An exposed tryptophan, a stretch of loop backbone, an arginine and a pair of aspartates all ask for different chemistry. This site on bacterial thioredoxin presented them together to one antibody Fv. Nothing was tested in the lab: all structures and binding effects were computed.

The target: MAAQITDATFEASVLKSAIPVLIDFWAPWCGPCRAMGPVIDELAAEYEGKVLIVKMNVDDNPATPSKYGIRAIPTLILFKNGEVVEQVTGAVSKSSIKDMIAQKALG

The starting Fv: VH: QVQLPESGPRLVKPSETLSLTCSVSGESISNVPSYWTWIRQHPGKGLEWIGNIQSTGITNYSPSLKTRLTISIDTSKNQFYLRLNSATAADTAVYYCARDRYIPHGGSYYLPLMDVWGQGTTVTVSS VL: DIVMTQSPLSLPVTPGEPASISCRSSQSSVGLLGNRDADWYLQKPGQSPQLLIYLTSNRASGVPDRFSGSGSGTYFTLKISRVEAEDVGVYYCMQLSLTSATFGQGTKVEIK

Computed backbone of the complex, before any changes:
């Protein structure tokens, strides 16, 4: 199950991560976000040790969404070496996320 | 049709608390995908975002005002409120409430859109 | 802390001619690929602001097609292809996130 991160843990967990990080920005009231949740959980297990896959609830954590100009949810952001390397807006398939990880994080 | 009339005292003395009410009609304020927003406009000046509140009580405040600012909500009355402590003449403005409504886009995500505004109420801070 | 800077602040226009308003966000492409979005509002004299453009280029319901928006990076433009007398008022650009909003200073459009 993908871990939840907060504004307080973002720098340590994401910006200072030794491996690439994929963040799912979500909210409990967002149907497409909840539908994508199980896909994110599967990927977190599949990429354990290779890509850190985490979630951030934007209702509880306002600073990070504001810093990265996030307006729409769900939004996925992929970090590598503390830098954004990809952003995807809206619910997407598991295969699309895997392709993005292969091309932008691991390739 | 959603309406957002503002109400409250039009004259506030310096150092007192500025208190306003936004009464929401045509929709339940408990609608989770909406944020309920306060905005003000100083005489002859532009629009300034003050803050917002979700029905769950989650608030976001403008950094310049947050030390004096409280926004609260009463879902049983379908109202949300602005309280600004230690008022000064610089707080003289027209105050608007607004709805920040989430809309679907492309069927796969939601985004907020500030689509409905109240008519505004003028508050003067003066002795 | 985002600052939205509009130019010009005052725009006298002749009816029938085009007009253009620019807006720049102080926040560069920090951590994001591609453009940021901006919304545009019109406040006609004596009225509340009304939404014209959202997500940089989408016209709100009921907004005439003479209004268009565009943007690249942190720079956004509102254009009116042929100004009409009813277009007078103050135009605001704005960046809206899930948890905050910031308005530009406003551009007053008036008939010269």
């Amino acid at each position: 199950m993908a871990a939840q991160i907060t504004d307080a843990t973002f720098e340590a967990s994401v910006l200072k991560s030794a491996i690439p990080v994929l963040i799912d920005f979500w909210a409990p009231w967002c149907g497409p976000c909840r539908a994508m949740g199980p896909v994110i959980d599967e990927l977190a297990a599949e990429y354990e040790g290779k890509v850190l896959i985490v979630k951030m609830n934007v209702d509880d954590n306002p600073a990070t969404p504001s810093k990265y100009g996030i307006r729409a949810i769900p939004t996925l952001i992929l970090f590598k070496n503390g830098e954004v390397v990809e952003q995807v807006t809206g619910a997407v398939s598991k295969s699309s996320i895997k392709d993005m990880i292969a091309q932008k994080a691991l390739g | 049709q959603v309406q957002l009339p503002e109400s409250g005292p039009r004259l506030v003395k310096p150092s007192e608390t500025l208190s306003l009410t936004c009464s929401v009609s045509g929709e339940s304020i408990s609608n989770v995908p909406s944020y309920w927003t306060w905005i003000r406009q100083h005489p002859g000046k532009g629009l300034e975002w003050i803050g917002n509140i979700q029905s769950t009580g989650i608030t976001n405040y403008s950094p310049s005002l947050k030390t004096r600012l409280t926004i609260s909500i009463d879902t049983s009355k379908n109202q949300f409120y602005l309280r600004l402590n230690s008022a000064t003449a610089a707080d003289t403005a027209v105050y608007y409430c607004a709805r920040d409504r989430y809309i679907p886009h492309g069927g796969s995500y939601y985004l907020p859109l500030m689509d409905v505004w109240g008519q505004g109420t003028t508050v003067t801070v003066s002795s | 802390d985002i600052v939205m800077t509009q130019s010009p602040l005052s725009l006298p226009v002749t009816p029938g001619e085009p007009a253009s308003i620019s807006c720049r966000s102080s926040q560069s492409s920090v951590g994001l690929l591609g453009n940021r979005d901006a919304d545009w509002y019109l406040q006609k004299p004596g009225q509340s602001p009304q939404l014209l453009i959202y997500l940089t280029s989408n016209r709100a319901s009921g907004v005439p097609d003479r209004f268009s928006g565009s943007g690249s990076g942190t720079y956004f433009t509102l254009k009116i292809s042929r100004v009409e007398a009813e277009d007078v008022g103050v135009y605001y650009c704005m960046q809206l996130s899930l948890t905050s909003a910031t308005f530009g200073q406003g551009t007053k459009v008036e008939i010269k």

Numbering runs sequentially along each chain. Antibody residues are tagged VH or VL, and untagged residues are thioredoxin's. Initially, CDR-H3 lay against Trp29 and hydrogen-bonded to the backbone of Ile73 and Ala91, while VL Asp39 formed a salt bridge with Arg71.

The first trial, VH p.Tyr102Phe, probably boosted affinity, per the model, and became the current lead. This CDR-H3 ring still rested against Trp29, suggesting that its hydroxyl was dispensable. Elsewhere, VL Leu98 gained a backbone hydrogen bond with Ile70.

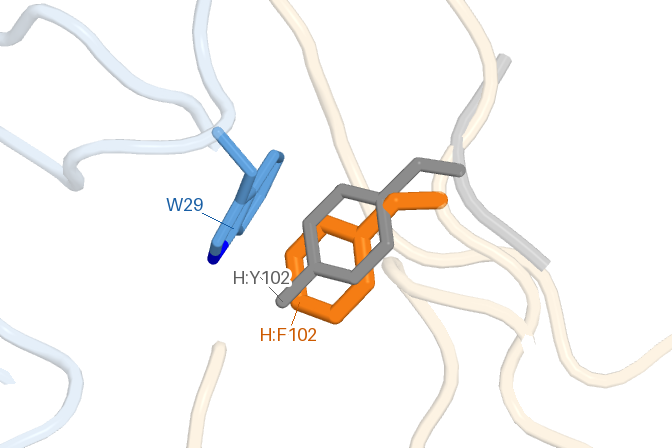
VH p.Tyr102Phe beside Trp29, with the old side chain gray, the new one orange and target residues blue. Dashes in these pictures mark polar contacts in a single prediction; the text follows the consensus of the predictions, so the two can differ.

Next came VH p.Tyr35Arg + p.Asn60Asp + p.Leu113Met with VL p.Leu96Phe. Verdict: a predicted loss. VH Arg35 made a salt bridge with Asp59, and VL Phe96 stayed against Arg71. However, VH Leu111 lost Arg71 and VL Thr99 lost its hydrogen bond to Ser66, which may have outweighed the new charge pair.

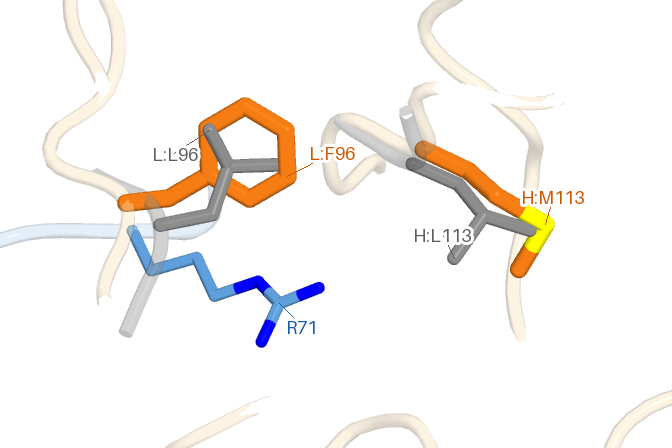
VL p.Leu96Phe and VH p.Leu113Met around Arg71.

The VH p.Ile58Arg variant looked, in the model, neither better nor worse than the current lead, and was set aside. In CDR-H2, isoleucine had only grazed Asp59 and Asp60. Arginine hydrogen-bonded to both backbones and paired with the Asp60 carboxylate, perhaps just repaying the cost of shedding water.

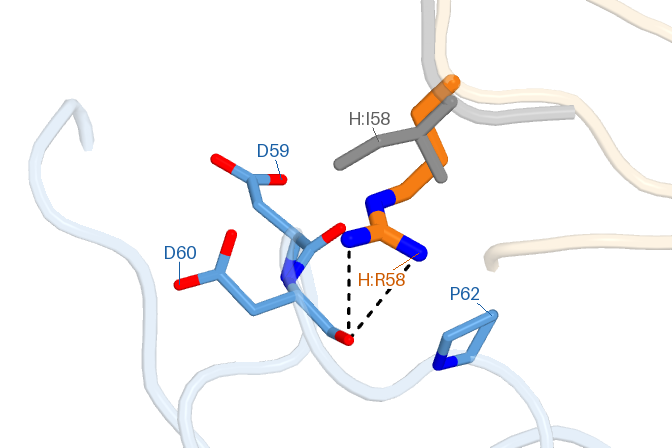
VH p.Ile58Arg with Asp59, Asp60 and Pro62.

The variant with VH p.Pro33Arg + p.Phe102Leu and VL p.Leu98Gly + p.Ser100Gly was predicted to bind far worse. The model could not place it reliably. Two residues facing Trp29 had changed, and the leucine against Val58, Ile70 and Arg71 was gone, so no single cause stood out.

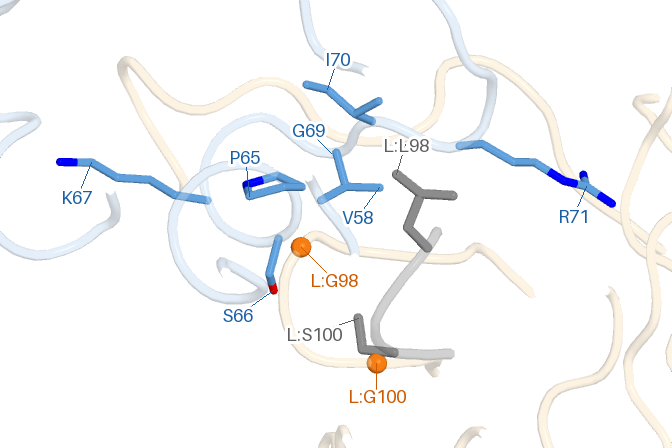
VL p.Leu98Gly + p.Ser100Gly laid onto the earlier pose, near Val58, Ser66, Ile70 and Arg71.

VH p.Tyr109Gln with VL p.Ser97Ile probably raised affinity, by the model's account, and both edits were carried forward. Glutamine kept Ala72 but gave up Thr89 and Gly90. In CDR-L3, isoleucine settled against Ser66, Gly69 and Ile70, where serine had made only glancing contact. That added packing may have helped, though neither edit was tried alone.

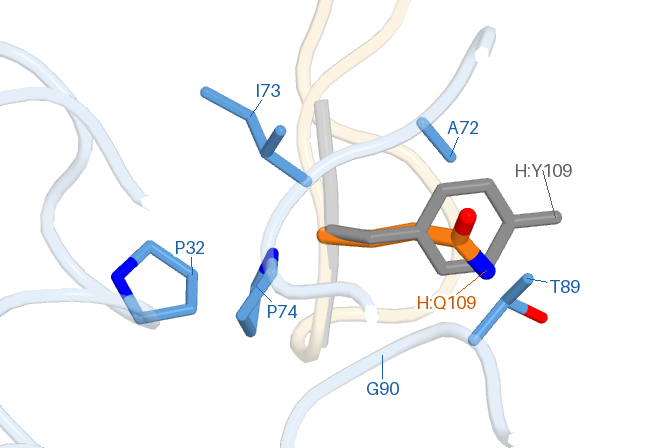
VH p.Tyr109Gln near Ala72, Thr89 and Gly90.

For VH p.Ile58Val + p.Phe102Asn, the verdict was a large predicted loss, with no trustworthy structure. VH Ile58 had been peripheral, so suspicion fell on removing the ring beside Trp29. Both variants lacking that ring fared badly, but each carried other edits.

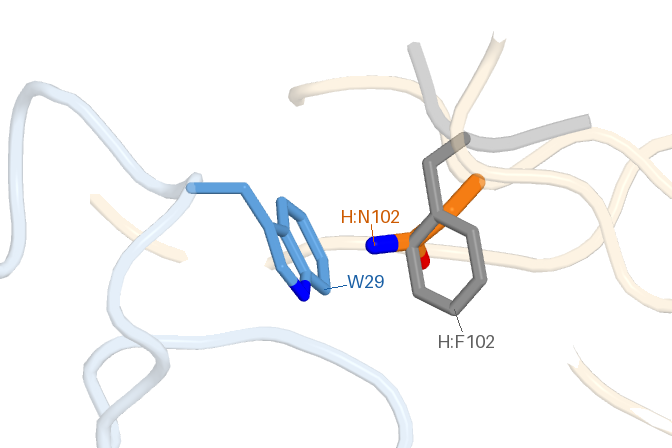
VH p.Phe102Asn laid onto the earlier pose beside Trp29.

VH p.Tyr110His with VL p.Ile97Met looked like a worse binder than the current lead in the model. Histidine kept tyrosine's contacts with Trp29, Cys30, Pro32 and Ile73, though its more polar ring may have suited them less. Methionine retained only Gly69, and VL Thr99 traded its Ser66 hydrogen bond for one to the Pro62 backbone.

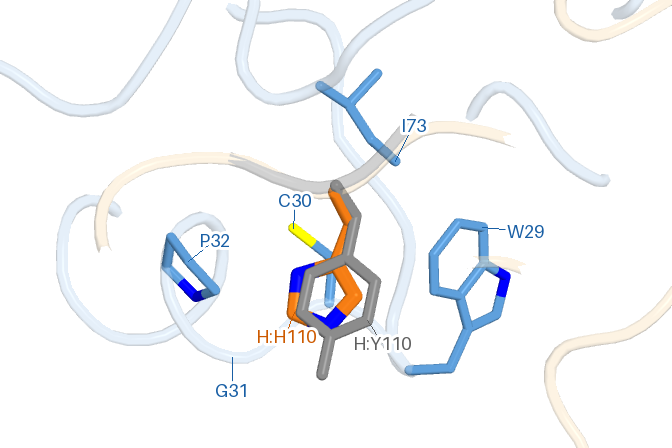
VH p.Tyr110His with Trp29, Cys30, Pro32 and Ile73.

The VH p.Pro33Trp + p.Ile58Tyr variant was expected to bind far worse. Tyrosine reached Asp59 and Asp60, hydrogen-bonding to the latter's backbone. In CDR-H1, however, the bulky tryptophan lost proline's contact with Trp29, a plausible cost.

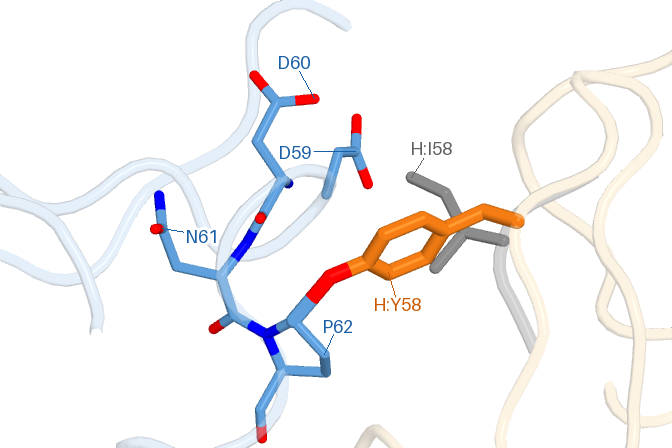
VH p.Ile58Tyr beside Asp59, Asp60 and Pro62.

VH p.Gln109Leu with VL p.Leu55Asp probably lowered affinity sharply, per the model. Leucine exchanged Ala72 for Thr89 and Gly90. Despite its complementary charge, the CDR-L2 aspartate hardly met Arg71, which leucine had pressed against. Contacts around that arginine rearranged, and VH Pro112 lost its hydrogen bond to it.

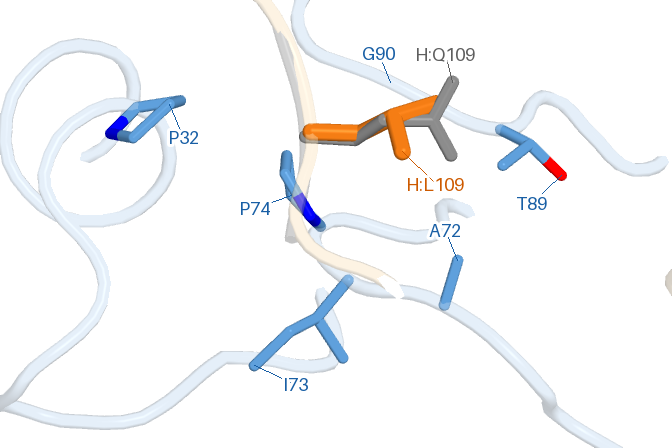
VH p.Gln109Leu near Ala72, Thr89 and Gly90.

Then came VH p.Gln109His with VL p.Thr99Ala. Verdict: a large predicted loss. The antibody shifted, moving histidine from Ala72 to Trp29 and Cys30, where it took over VH Tyr110's backbone bond with Ile73. VH Ser108 lost its bond with Ala91, and alanine lacked the hydroxyl that had held Ser66.

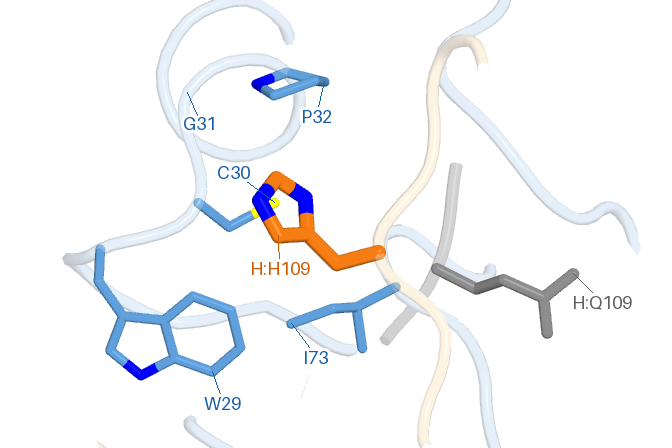
VH p.Gln109His near Trp29, Cys30 and Ile73, with the old binder laid onto the new pose.

The VH p.Pro33Lys + p.Ile58Arg + p.Gln109Phe + p.Pro112Leu variant looked like a better binder in the model and became the current lead. Lysine kept the Trp29 contact, arginine hydrogen-bonded to the Asp60 backbone, and phenylalanine covered Ala72, Thr89 and Gly90. Leucine, which has the backbone NH that proline lacks, added a main-chain bond with Arg71. CDR-L3 lost contacts with Ile70, and the net gain could not be assigned to one edit.

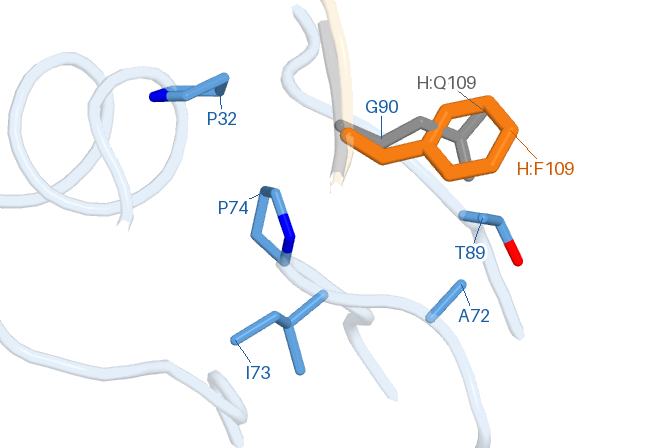
VH p.Gln109Phe with Ala72, Thr89 and Gly90.

The VH p.Tyr110Leu variant was predicted to bind about equally and was not kept. Leucine lost Pro32 but retained Trp29, Cys30 and the Ile73 backbone bond, while VH Phe102 gained contact with Ile73. A ring was apparently optional here.

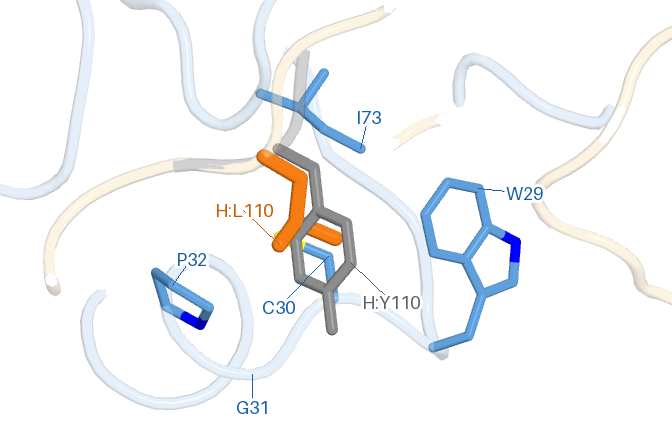
VH p.Tyr110Leu with Trp29, Cys30, Pro32 and Ile73.

Per the model, VH p.Tyr110Arg probably lowered affinity a great deal. Arginine kept all of tyrosine's contacts, so these did not explain the drop. Placing a charge against a largely nonpolar patch may have been costly, consistent with leucine being tolerated.

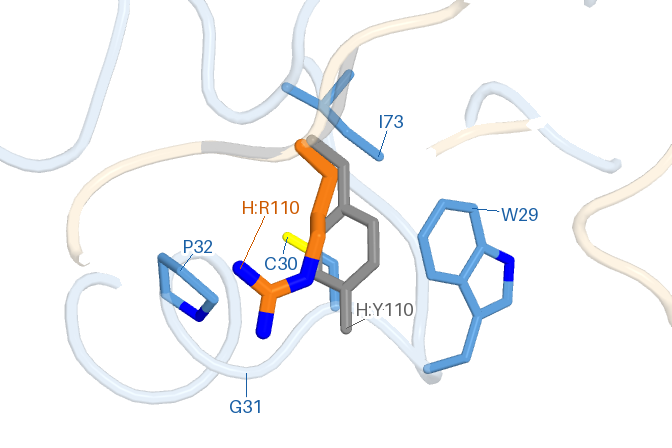
VH p.Tyr110Arg with Trp29, Cys30, Pro32 and Ile73.

For VL p.Leu33Lys, the predicted verdict was neutral, and the current lead stayed. The CDR-L1 leucine had touched Val84, whereas lysine found no stable partner, suggesting that this contact contributed little.

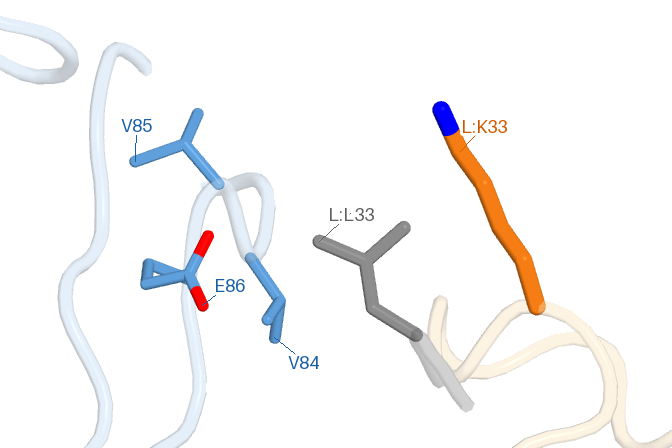
VL p.Leu33Lys near Val84, Val85 and Glu86.

The VH p.Lys33Tyr + p.Tyr35Ile + p.Ser108Val + p.Phe109Asp variant looked like a worse binder than the current lead in the model. Tyrosine kept Trp29, isoleucine made no lasting contact, and valine preserved the Ala91 bond while adding Gly90. Aspartate gave up Ala72 and Thr89, possibly a poor trade on this uncharged surface.

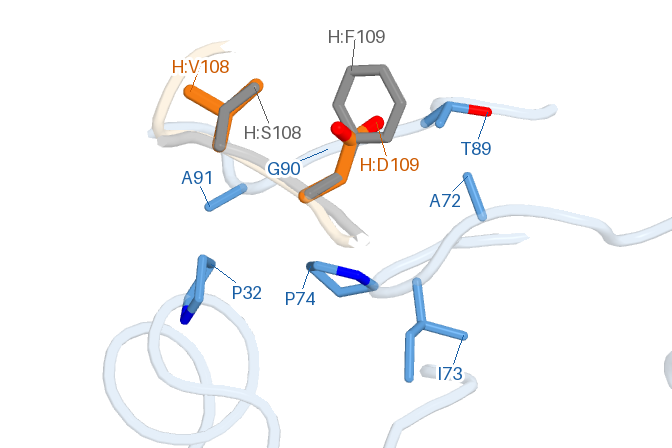
VH p.Ser108Val + p.Phe109Asp near Ala72, Thr89, Gly90 and Ala91.

The best design carried VH p.Pro33Lys + p.Ile58Arg + p.Tyr102Phe + p.Tyr109Phe + p.Pro112Leu and VL p.Ser97Ile. It was predicted to bind far better than the start, with a confidently modelled interface.

Its sequence: VH: QVQLPESGPRLVKPSETLSLTCSVSGESISNVKSYWTWIRQHPGKGLEWIGNIQSTGRTNYSPSLKTRLTISIDTSKNQFYLRLNSATAADTAVYYCARDRFIPHGGSFYLLLMDVWGQGTTVTVSS VL: DIVMTQSPLSLPVTPGEPASISCRSSQSSVGLLGNRDADWYLQKPGQSPQLLIYLTSNRASGVPDRFSGSGSGTYFTLKISRVEAEDVGVYYCMQLILTSATFGQGTKVEIK

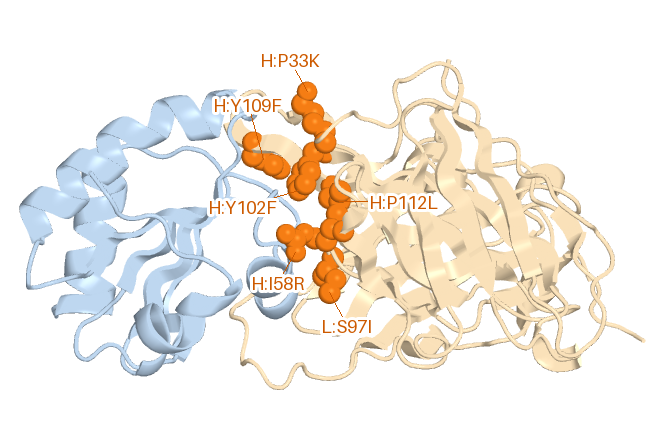
The final complex, with thioredoxin pale blue, the Fv pale orange and side chains that differ from the start as orange spheres.

Overall, the predictions favored a CDR-H3 that bonded to the backbone of Ala91, Ile73 and Arg71 through VH positions 108, 110 and 112. The Trp29 patch suited phenylalanine at VH 102 and tyrosine or leucine at VH 110. Arg71 sat among leucines at VH 111, VH 112, VL 55 and VL 96, with VL Asp39 supplying the countercharge. Evidence from combined edits also favored phenylalanine at VH 109, though glutamine was tolerated, and VL Ile97 and VL Thr99 against Ser66.

The clearest thing to avoid was arginine at VH 110. More tentatively, the predictions disfavored losing the ring at VH 102, tryptophan at VH 33, and aspartate at VL 55 or VH 109. New salt bridges to Asp59 or Asp60 came with no predicted gain, so preserving the central packing and backbone bonds looked like the better priority.